Substitutions in a minibinder against a Phenylobacterium DUF2188 protein

The target was a DUF2188 domain-containing protein from Phenylobacterium.

Target sequence: MAQPVQLEIRVRNGAWILQRDGDDVRPYGHADEAVHDAVRLAHDLIHTGQPAEVRLEAAAGKLIEVDLAEPGRVAGADGGEERSAVVPDRSPSA

Starting binder sequence: MTRLERRVRRYERALERQREFRRMAEKIMRGATPRDYRFLRWLARQAARLSDERLVDLMESIVENPAEDDLQAYHQYTSFLIRLEIFERRNA

Here is the predicted structure of the unmutated complex.
Amino acid sequence: MAQPVQLEIRVRNGAWILQRDGDDVRPYGHADEAVHDAVRLAHDLIHTGQPAEVRLEAAAGKLIEVDLAEPGRVAGADGGEERSAVVPDRSPSA
Amino acid sequence: MTRLERRVRRYERALERQREFRRMAEKIMRGATPRDYRFLRWLARQAARLSDERLVDLMESIVENPAEDDLQAYHQYTSFLIRLEIFERRNA
Repeated sequence: MAQPVQLEIRVRNGAWILQRDGDDVRPYGHADEAVHDAVRLAHDLIHTGQPAEVRLEAAAGKLIEVDLAEPGRVAGADGGEERSAVVPDRSPSA
Repeated sequence: MTRLERRVRRYERALERQREFRRMAEKIMRGATPRDYRFLRWLARQAARLSDERLVDLMESIVENPAEDDLQAYHQYTSFLIRLEIFERRNA
């Protein structure tokens, strides 16, 4: 039985970083894009026989497990039809 | 003090901060899009799956290490508030 690939989404300086087994994969401006990609990667890995887990940083240093049974609804309309390909940062006005 | 009593005390402290957290969340939600709202609902469902012990631990971490920006704060606080409400209903 292979060790699960760890897909972790962490917060760094207002960006969401997807990590794979501790290595940075890419940044995202919205957490739902990071989650969508992480869940899709996990499903692809599992489909090939490689166990995988997705975790999300919900507080500083505290990761929670992501339920892979609900992957597509996070990015909206099941297709990720609109994504923030580049982050127009909404937070500066708040 | 028992383990249960420590957990209840942590929960009570978190409730004392709930009004503050809701006020911050309301500020952030003023600018939220439907996409943000869908993500926050999804996040709340993930938080609702946590055990009571994990929820208390997460609540303490949020209090001790507040988020650095409003969007991160909203995600953490919304997940916390929803899970806290579920925890309160189960232990009332």

All structures and binding effects here were computed, and would need experiments to confirm them.

The first mutant changed binder threonine 33 to phenylalanine and arginine 54 to tyrosine. Thr33, in a loop, had grazed target Arg90, while Arg54, in helix 4, had hydrogen-bonded to the target's Leu63 backbone and paired with its Glu65. Binding was expected to be much weaker than the starting design's. No reliable pose emerged, possibly because the arginine's polar contacts were lost.

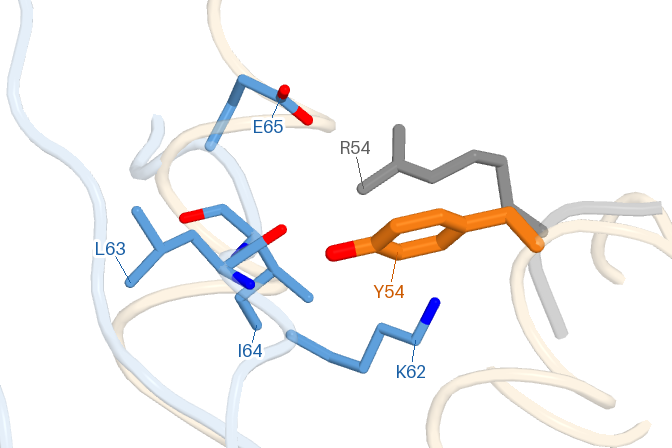
Arginine 54 to tyrosine beside target Lys62 to Glu65, with the old side chain gray, the new one orange and target residues blue. Dashes in these pictures mark polar contacts in a single prediction; the text counts only contacts that most of the models share.

The next mutant changed aspartate 36 to isoleucine and arginine 49 to glutamate, both in helix 3. Only Arg49 had a steady partner, forming a salt bridge with target Asp67. The mutant was predicted to bind far less strongly than the starting design. It could not be placed with confidence, and repulsion between the new glutamate and that aspartate may have contributed.

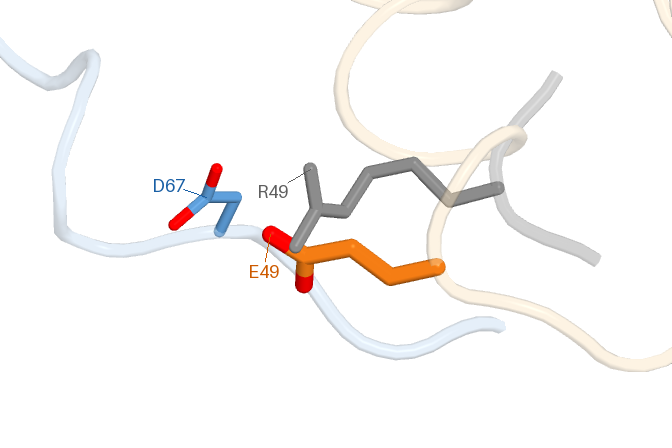
Arginine 49 to glutamate beside target Asp67.

Aspartate 36 to glutamate was paired with glutamine 76 to asparagine. Gln76, in helix 5, had rested against target Ala58 and Ala59. The pair tended to leave predicted binding alone. Neither new residue held a contact, but the binder shifted, bringing its Leu71 and His75 against target Val11, which perhaps compensated.

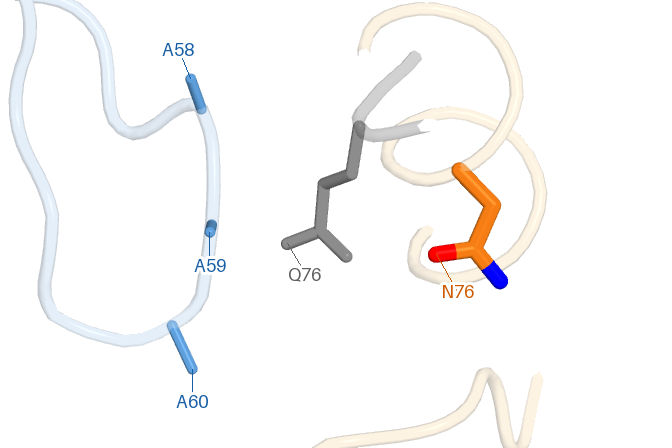
Glutamine 76 to asparagine near target Ala58, Ala59 and Ala60.

Aspartate 57 to tyrosine came with glutamine 76 to lysine. Asp57, in helix 4, had formed a salt bridge with target Lys62, near the alanines that Gln76 touched. The computed verdict was strongly unfavorable. No dependable pose was found; removing an acid and adding a base near a target lysine may have mismatched the charges.

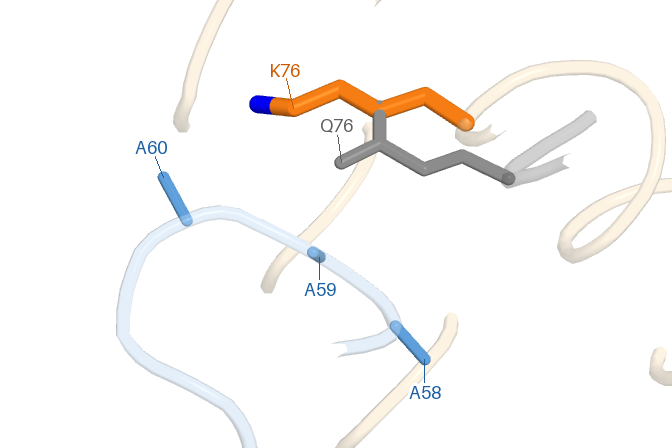
Glutamine 76 to lysine near target Ala58, Ala59 and Ala60.

Alanine 47 to leucine was combined with glutamine 76 to leucine. Unlike Gln76, Ala47 in helix 3 had no stable contact. Binding was expected to be stronger, and this mutant became the current lead. Leu47 reached target Ile64, while Leu76 had no steady partner. Elsewhere the binder gained contacts with target Val11, Gly14 and His30 and lost some with Ala60. The nonpolar pairing of leucine and isoleucine plausibly helped, though neither substitution was tested alone.

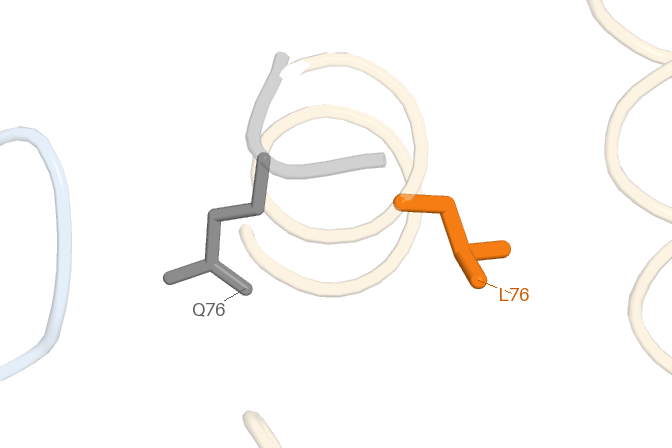
Glutamine 76 to leucine, with no target residue close enough to be drawn.

On that lead, arginine 17 to glutamate accompanied tryptophan 42 to tyrosine. Arg17, in helix 1, lay outside the interface, whereas Trp42, in helix 3, had covered target Val35, Leu56, Val66 and Val74. The mutant was predicted to bind less strongly. In a shifted pose, Tyr42 kept only Val35 of that patch and hydrogen-bonded to the target's Glu70 backbone. The smaller, more polar ring probably covered the hydrophobic surface less well.

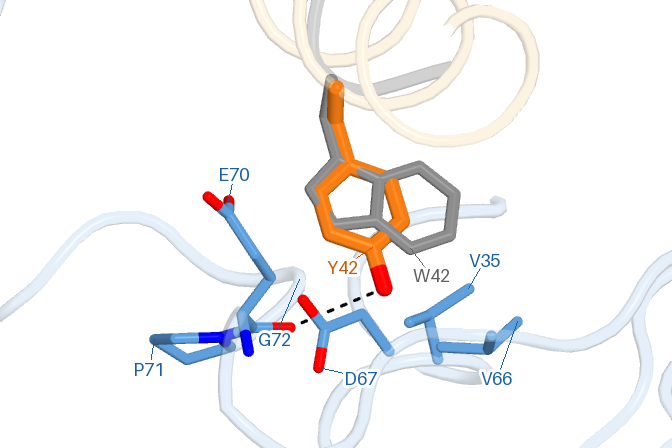
Tryptophan 42 to tyrosine among target Val35, Val66, Glu70, Pro71 and Gly72.

Arginine 45 to lysine went with aspartate 70 to glutamate. In the current lead, Arg45 in helix 3 had no steady partner, and Asp70 in helix 5 lay against target Gly14. These substitutions made little difference to modelled binding. Lys45 stayed free and Glu70 just brushed the same glycine; keeping both charges may explain the tolerance.

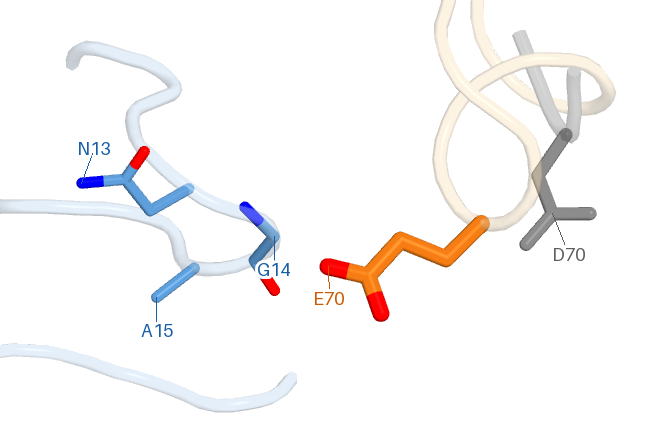
Aspartate 70 to glutamate beside target Asn13, Gly14 and Ala15.

Another mutant changed tryptophan 42 to arginine and histidine 75 to tyrosine. Trp42 had occupied the hydrophobic patch, and His75, in helix 5, had skimmed target Ala58 to Ala60. The prediction was strongly unfavorable. The pose moved, with Tyr75 bonding to the target's Ala60 backbone and Arg42 pairing with target Glu70 while retaining only Val35 of the patch. Again, new polar contacts seemed a poor exchange for tryptophan's broad ring.

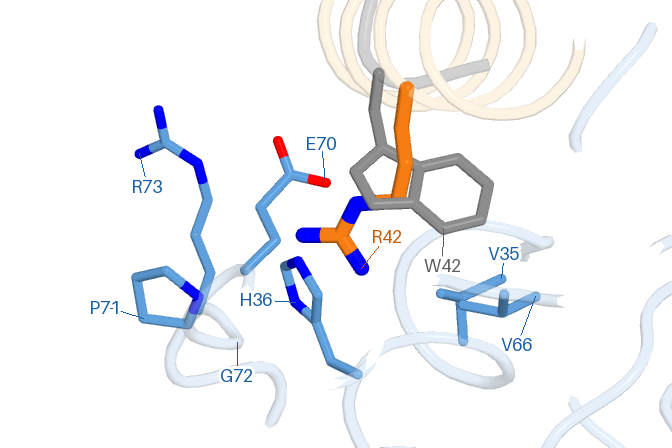
Tryptophan 42 to arginine among target Val35, Val66 and Glu70.

Glutamine 46 to valine was tried with tyrosine 74 to alanine. Gln46, in helix 3, had hydrogen-bonded to the target's Asp67 backbone; Tyr74, in helix 5, had touched target Trp16 and bonded to the Glu57 backbone. Expected binding was far weaker than the current lead's. The model gave no trustworthy pose. Neither new side chain could form hydrogen bonds, so either loss might have mattered.

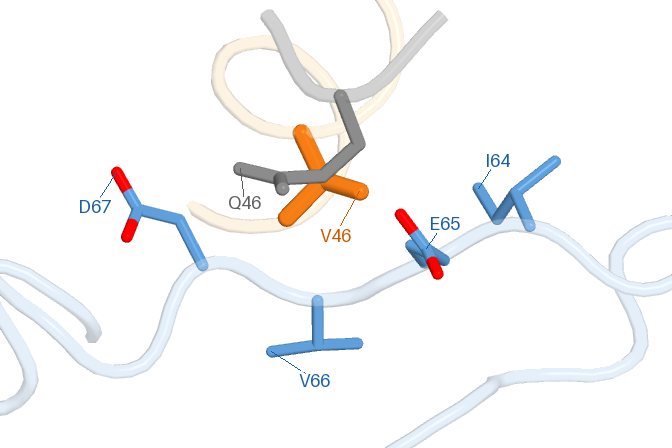
Glutamine 46 to valine beside target Ile64 to Asp67.

Next came leucine 50 to tyrosine and aspartate 70 to tyrosine. Leu50, in a loop, had leaned on target Ile64, and Asp70 on target Gly14. This mutant bound less strongly in the prediction. Tyr50 kept its contact and added hydrogen bonds to target Glu65, but Tyr70 had no partner. The binder also lost its bond to target Leu63 and its salt bridge to Lys62, which may have outweighed the gains.

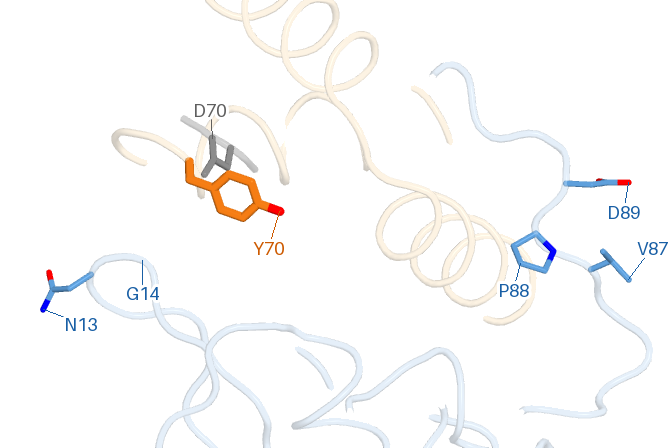
Aspartate 70 to tyrosine near target Asn13, Gly14 and Val87 to Asp89.

Glutamate 12 to alanine, in helix 1, was joined by arginine 83 to leucine, in helix 5. Neither old residue had steadily touched the target. The pair greatly improved predicted binding and was carried forward, with Leu47 and Leu76, as the current lead. The new residues made no steady contacts either, but the pose shifted. Binder Leu58, Asn65 and Asp69 engaged target Ala58, Ala60 and Gly14, respectively, while links including the salt bridge to target Lys62 disappeared. The effect was presumably indirect, and the contacts did not explain its size.

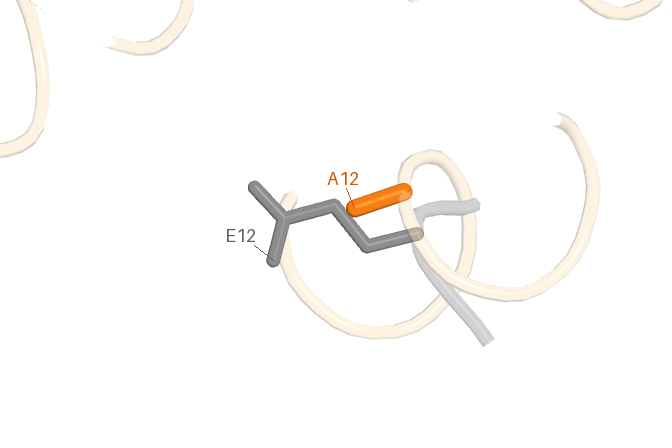
Glutamate 12 to alanine, with no target residue near enough to be shown.

Glutamine 46 to valine was then combined with histidine 75 to tryptophan. Gln46 still bonded to the target's Asp67 backbone, and His75 now lay against target Val11 and Trp16 and bonded to the Glu57 backbone. The computed verdict was heavily unfavorable. Trp75 preserved those contacts and added target Leu56, while Val46 traded its hydrogen bond for contact with target Ile64. Both Val46 mutants thus fared badly, suggesting that the bond mattered, although neither isolated it.

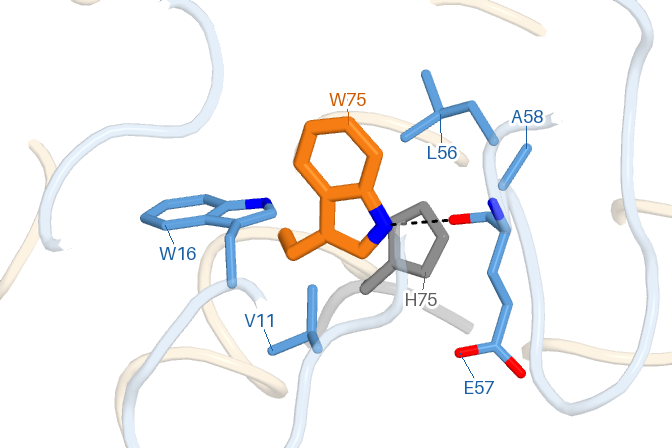
Histidine 75 to tryptophan among target Val11, Trp16, Leu56 and Glu57.

Aspartate 69 to leucine came with leucine 71 to aspartate. Asp69, in a loop, had hydrogen-bonded to the backbone of target Asn13 and Gly14, and Leu71, in helix 5, had nestled against target Val11, Gly14 and Ala15. Binding was expected to be weaker than the current lead's. Leu69 lost the bonds and Asp71 only grazed target Gly14. The swap apparently put polar and nonpolar groups each where the other was better suited.

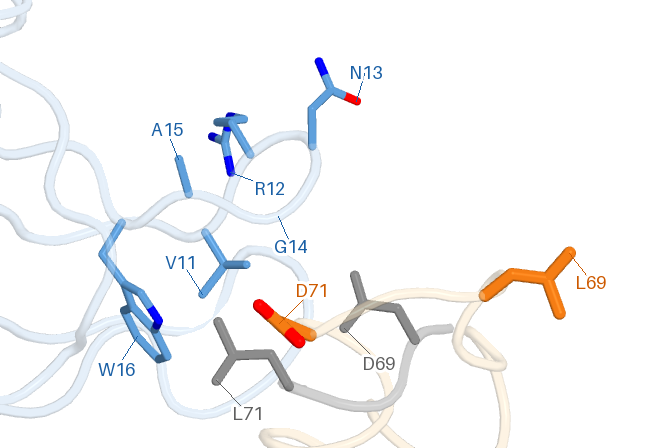
Leucine 71 to aspartate and aspartate 69 to leucine beside target Val11 to Trp16.

Arginine 35 to tyrosine was paired with asparagine 65 to leucine. Arg35, in helix 3, had touched target His30 and formed salt bridges with Asp32 and Glu33; Asn65, in a binder loop, had touched target Ala60. The mutant was predicted to bind far less strongly. Leu65 kept its contact, whereas Tyr35 lay against target Trp16 instead. Leaving the acidic pair without its positive partner was the likelier cause.

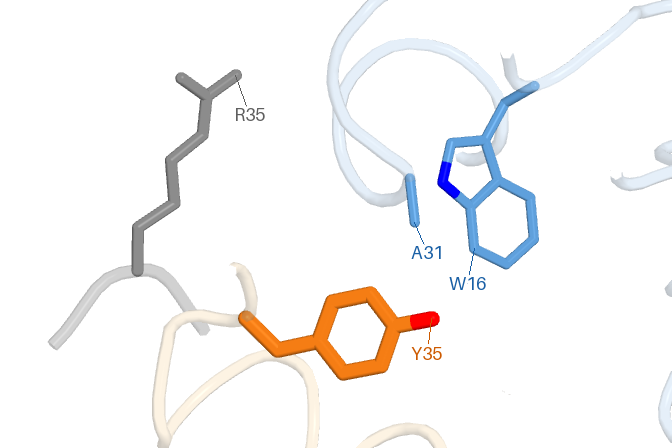
Arginine 35 to tyrosine near target Trp16 and Ala31.

Arginine 38 to glycine accompanied aspartate 69 to lysine. Arg38, in helix 3, had no lasting contact, while Asp69 had held the target's Asn13 and Gly14 backbone. Together they tended to worsen modelled binding. Neither new residue engaged the target, the pose shifted, and binder Arg49 lost its salt bridge to target Asp67. Lysine cannot accept hydrogen bonds as aspartate does, and glycine may also have loosened the helix.

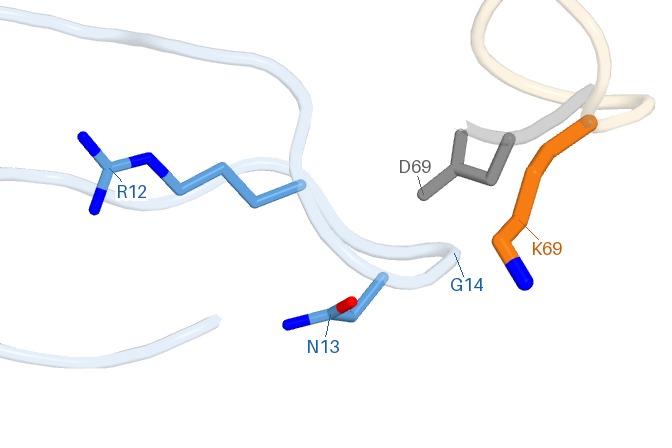
Aspartate 69 to lysine beside target Arg12, Asn13 and Gly14.

Alanine 32 to threonine, in a loop, went with arginine 41 to methionine, in helix 3. Neither binder position had a steady partner. The predicted verdict was neutral. Thr32 remained free and Met41 only brushed target Ser84, consistent with both being peripheral.

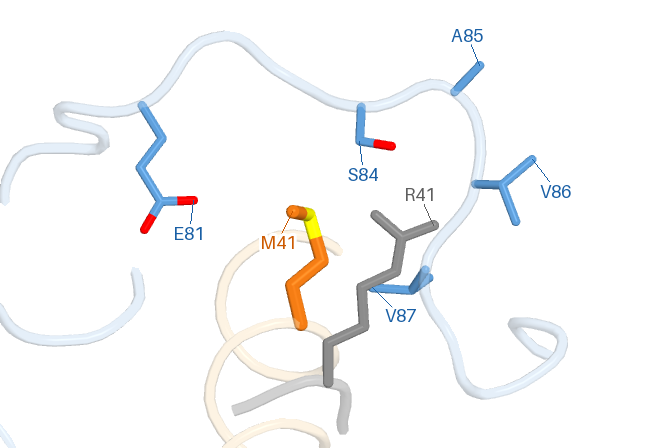
Arginine 41 to methionine near target Glu81 and Ser84 to Val87.

In helix 4, arginine 54 to lysine was combined with isoleucine 62 to tyrosine. Arg54 had bonded to the target's Leu63 backbone, and Ile62 had sat against target Ala59. Expected binding fell far below the current lead's. Tyr62 kept that contact and bonded to the target's Ala58 backbone, but Lys54 held nothing. Charge alone may not have replaced arginine's reach and bonding geometry, though the bulky tyrosine could also have been responsible.

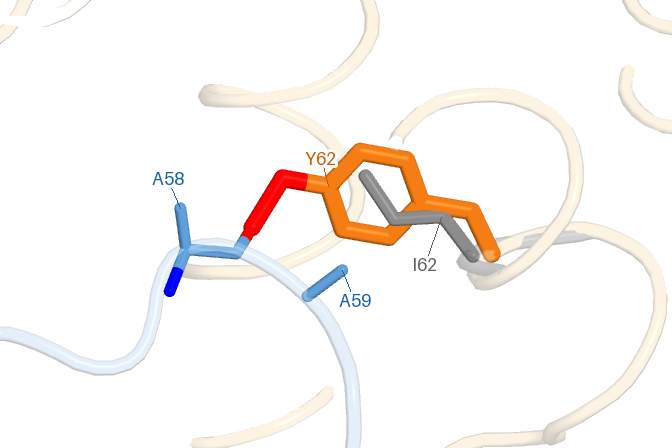
Isoleucine 62 to tyrosine beside target Ala58 and Ala59.

Arginine 45 to glutamate was tried with histidine 75 to asparagine. In this lead, Arg45 paired with target Glu70, and His75 contacted target Val11, Trp16 and the Glu57 backbone. The mutant was computed to bind less strongly. Glu45 lost the salt bridge, and Asn75 kept the packing without the hydrogen bond. Charge repulsion, the shorter side chain at 75, or both could have accounted for this.

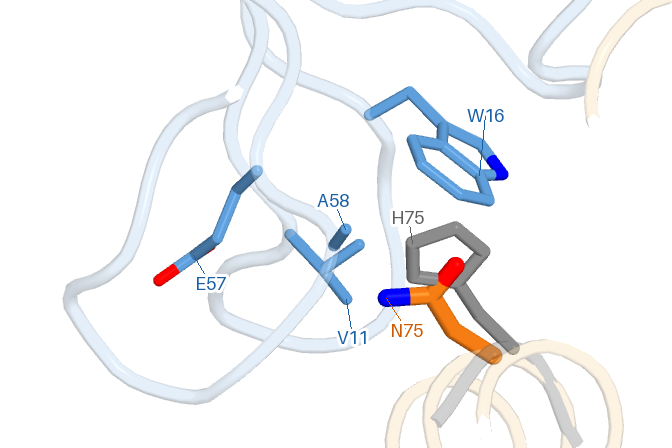
Histidine 75 to asparagine among target Val11, Trp16, Glu57 and Ala58.

The best design carried glutamate 12 to alanine, alanine 47 to leucine, glutamine 76 to leucine and arginine 83 to leucine. It was predicted to bind far better than the starting design, with a confidently modelled interface.

Final sequence: MTRLERRVRRYARALERQREFRRMAEKIMRGATPRDYRFLRWLARQLARLSDERLVDLMESIVENPAEDDLQAYHLYTSFLILLEIFERRNA

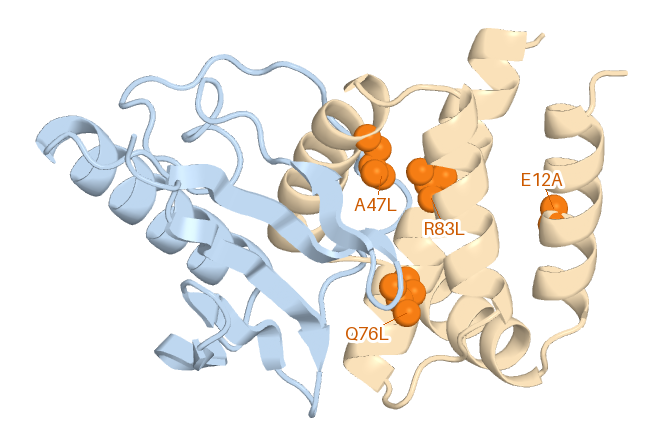
The final complex, with the target pale blue, the binder pale orange and the side chains that differ from the start as orange spheres.

Overall, the predictions favored nonpolar contacts bordered by matched charges. Binder position 42 suited tryptophan, spanning target Val35, Leu56, Val66 and Val74. Aliphatic side chains at 47, 58, 62, 71 and 76 covered target Ile64, Ala58, Ala59 and Val11, and arginines at 35, 45 and 49 met target Asp32, Glu33, Glu70 and Asp67. The predictions also favored keeping binder Gln46, Arg54, Asp69 and His75, which hydrogen-bonded to the target's backbone, and the combination of Ala12 and Leu83 outside the interface.

Because substitutions came in pairs, these preferences for single positions remained inferences. The changes to avoid appeared to be replacing the tryptophan with a more polar residue, facing the target's acids with more acids, and giving up established backbone hydrogen bonds or salt bridges for extra contacts elsewhere.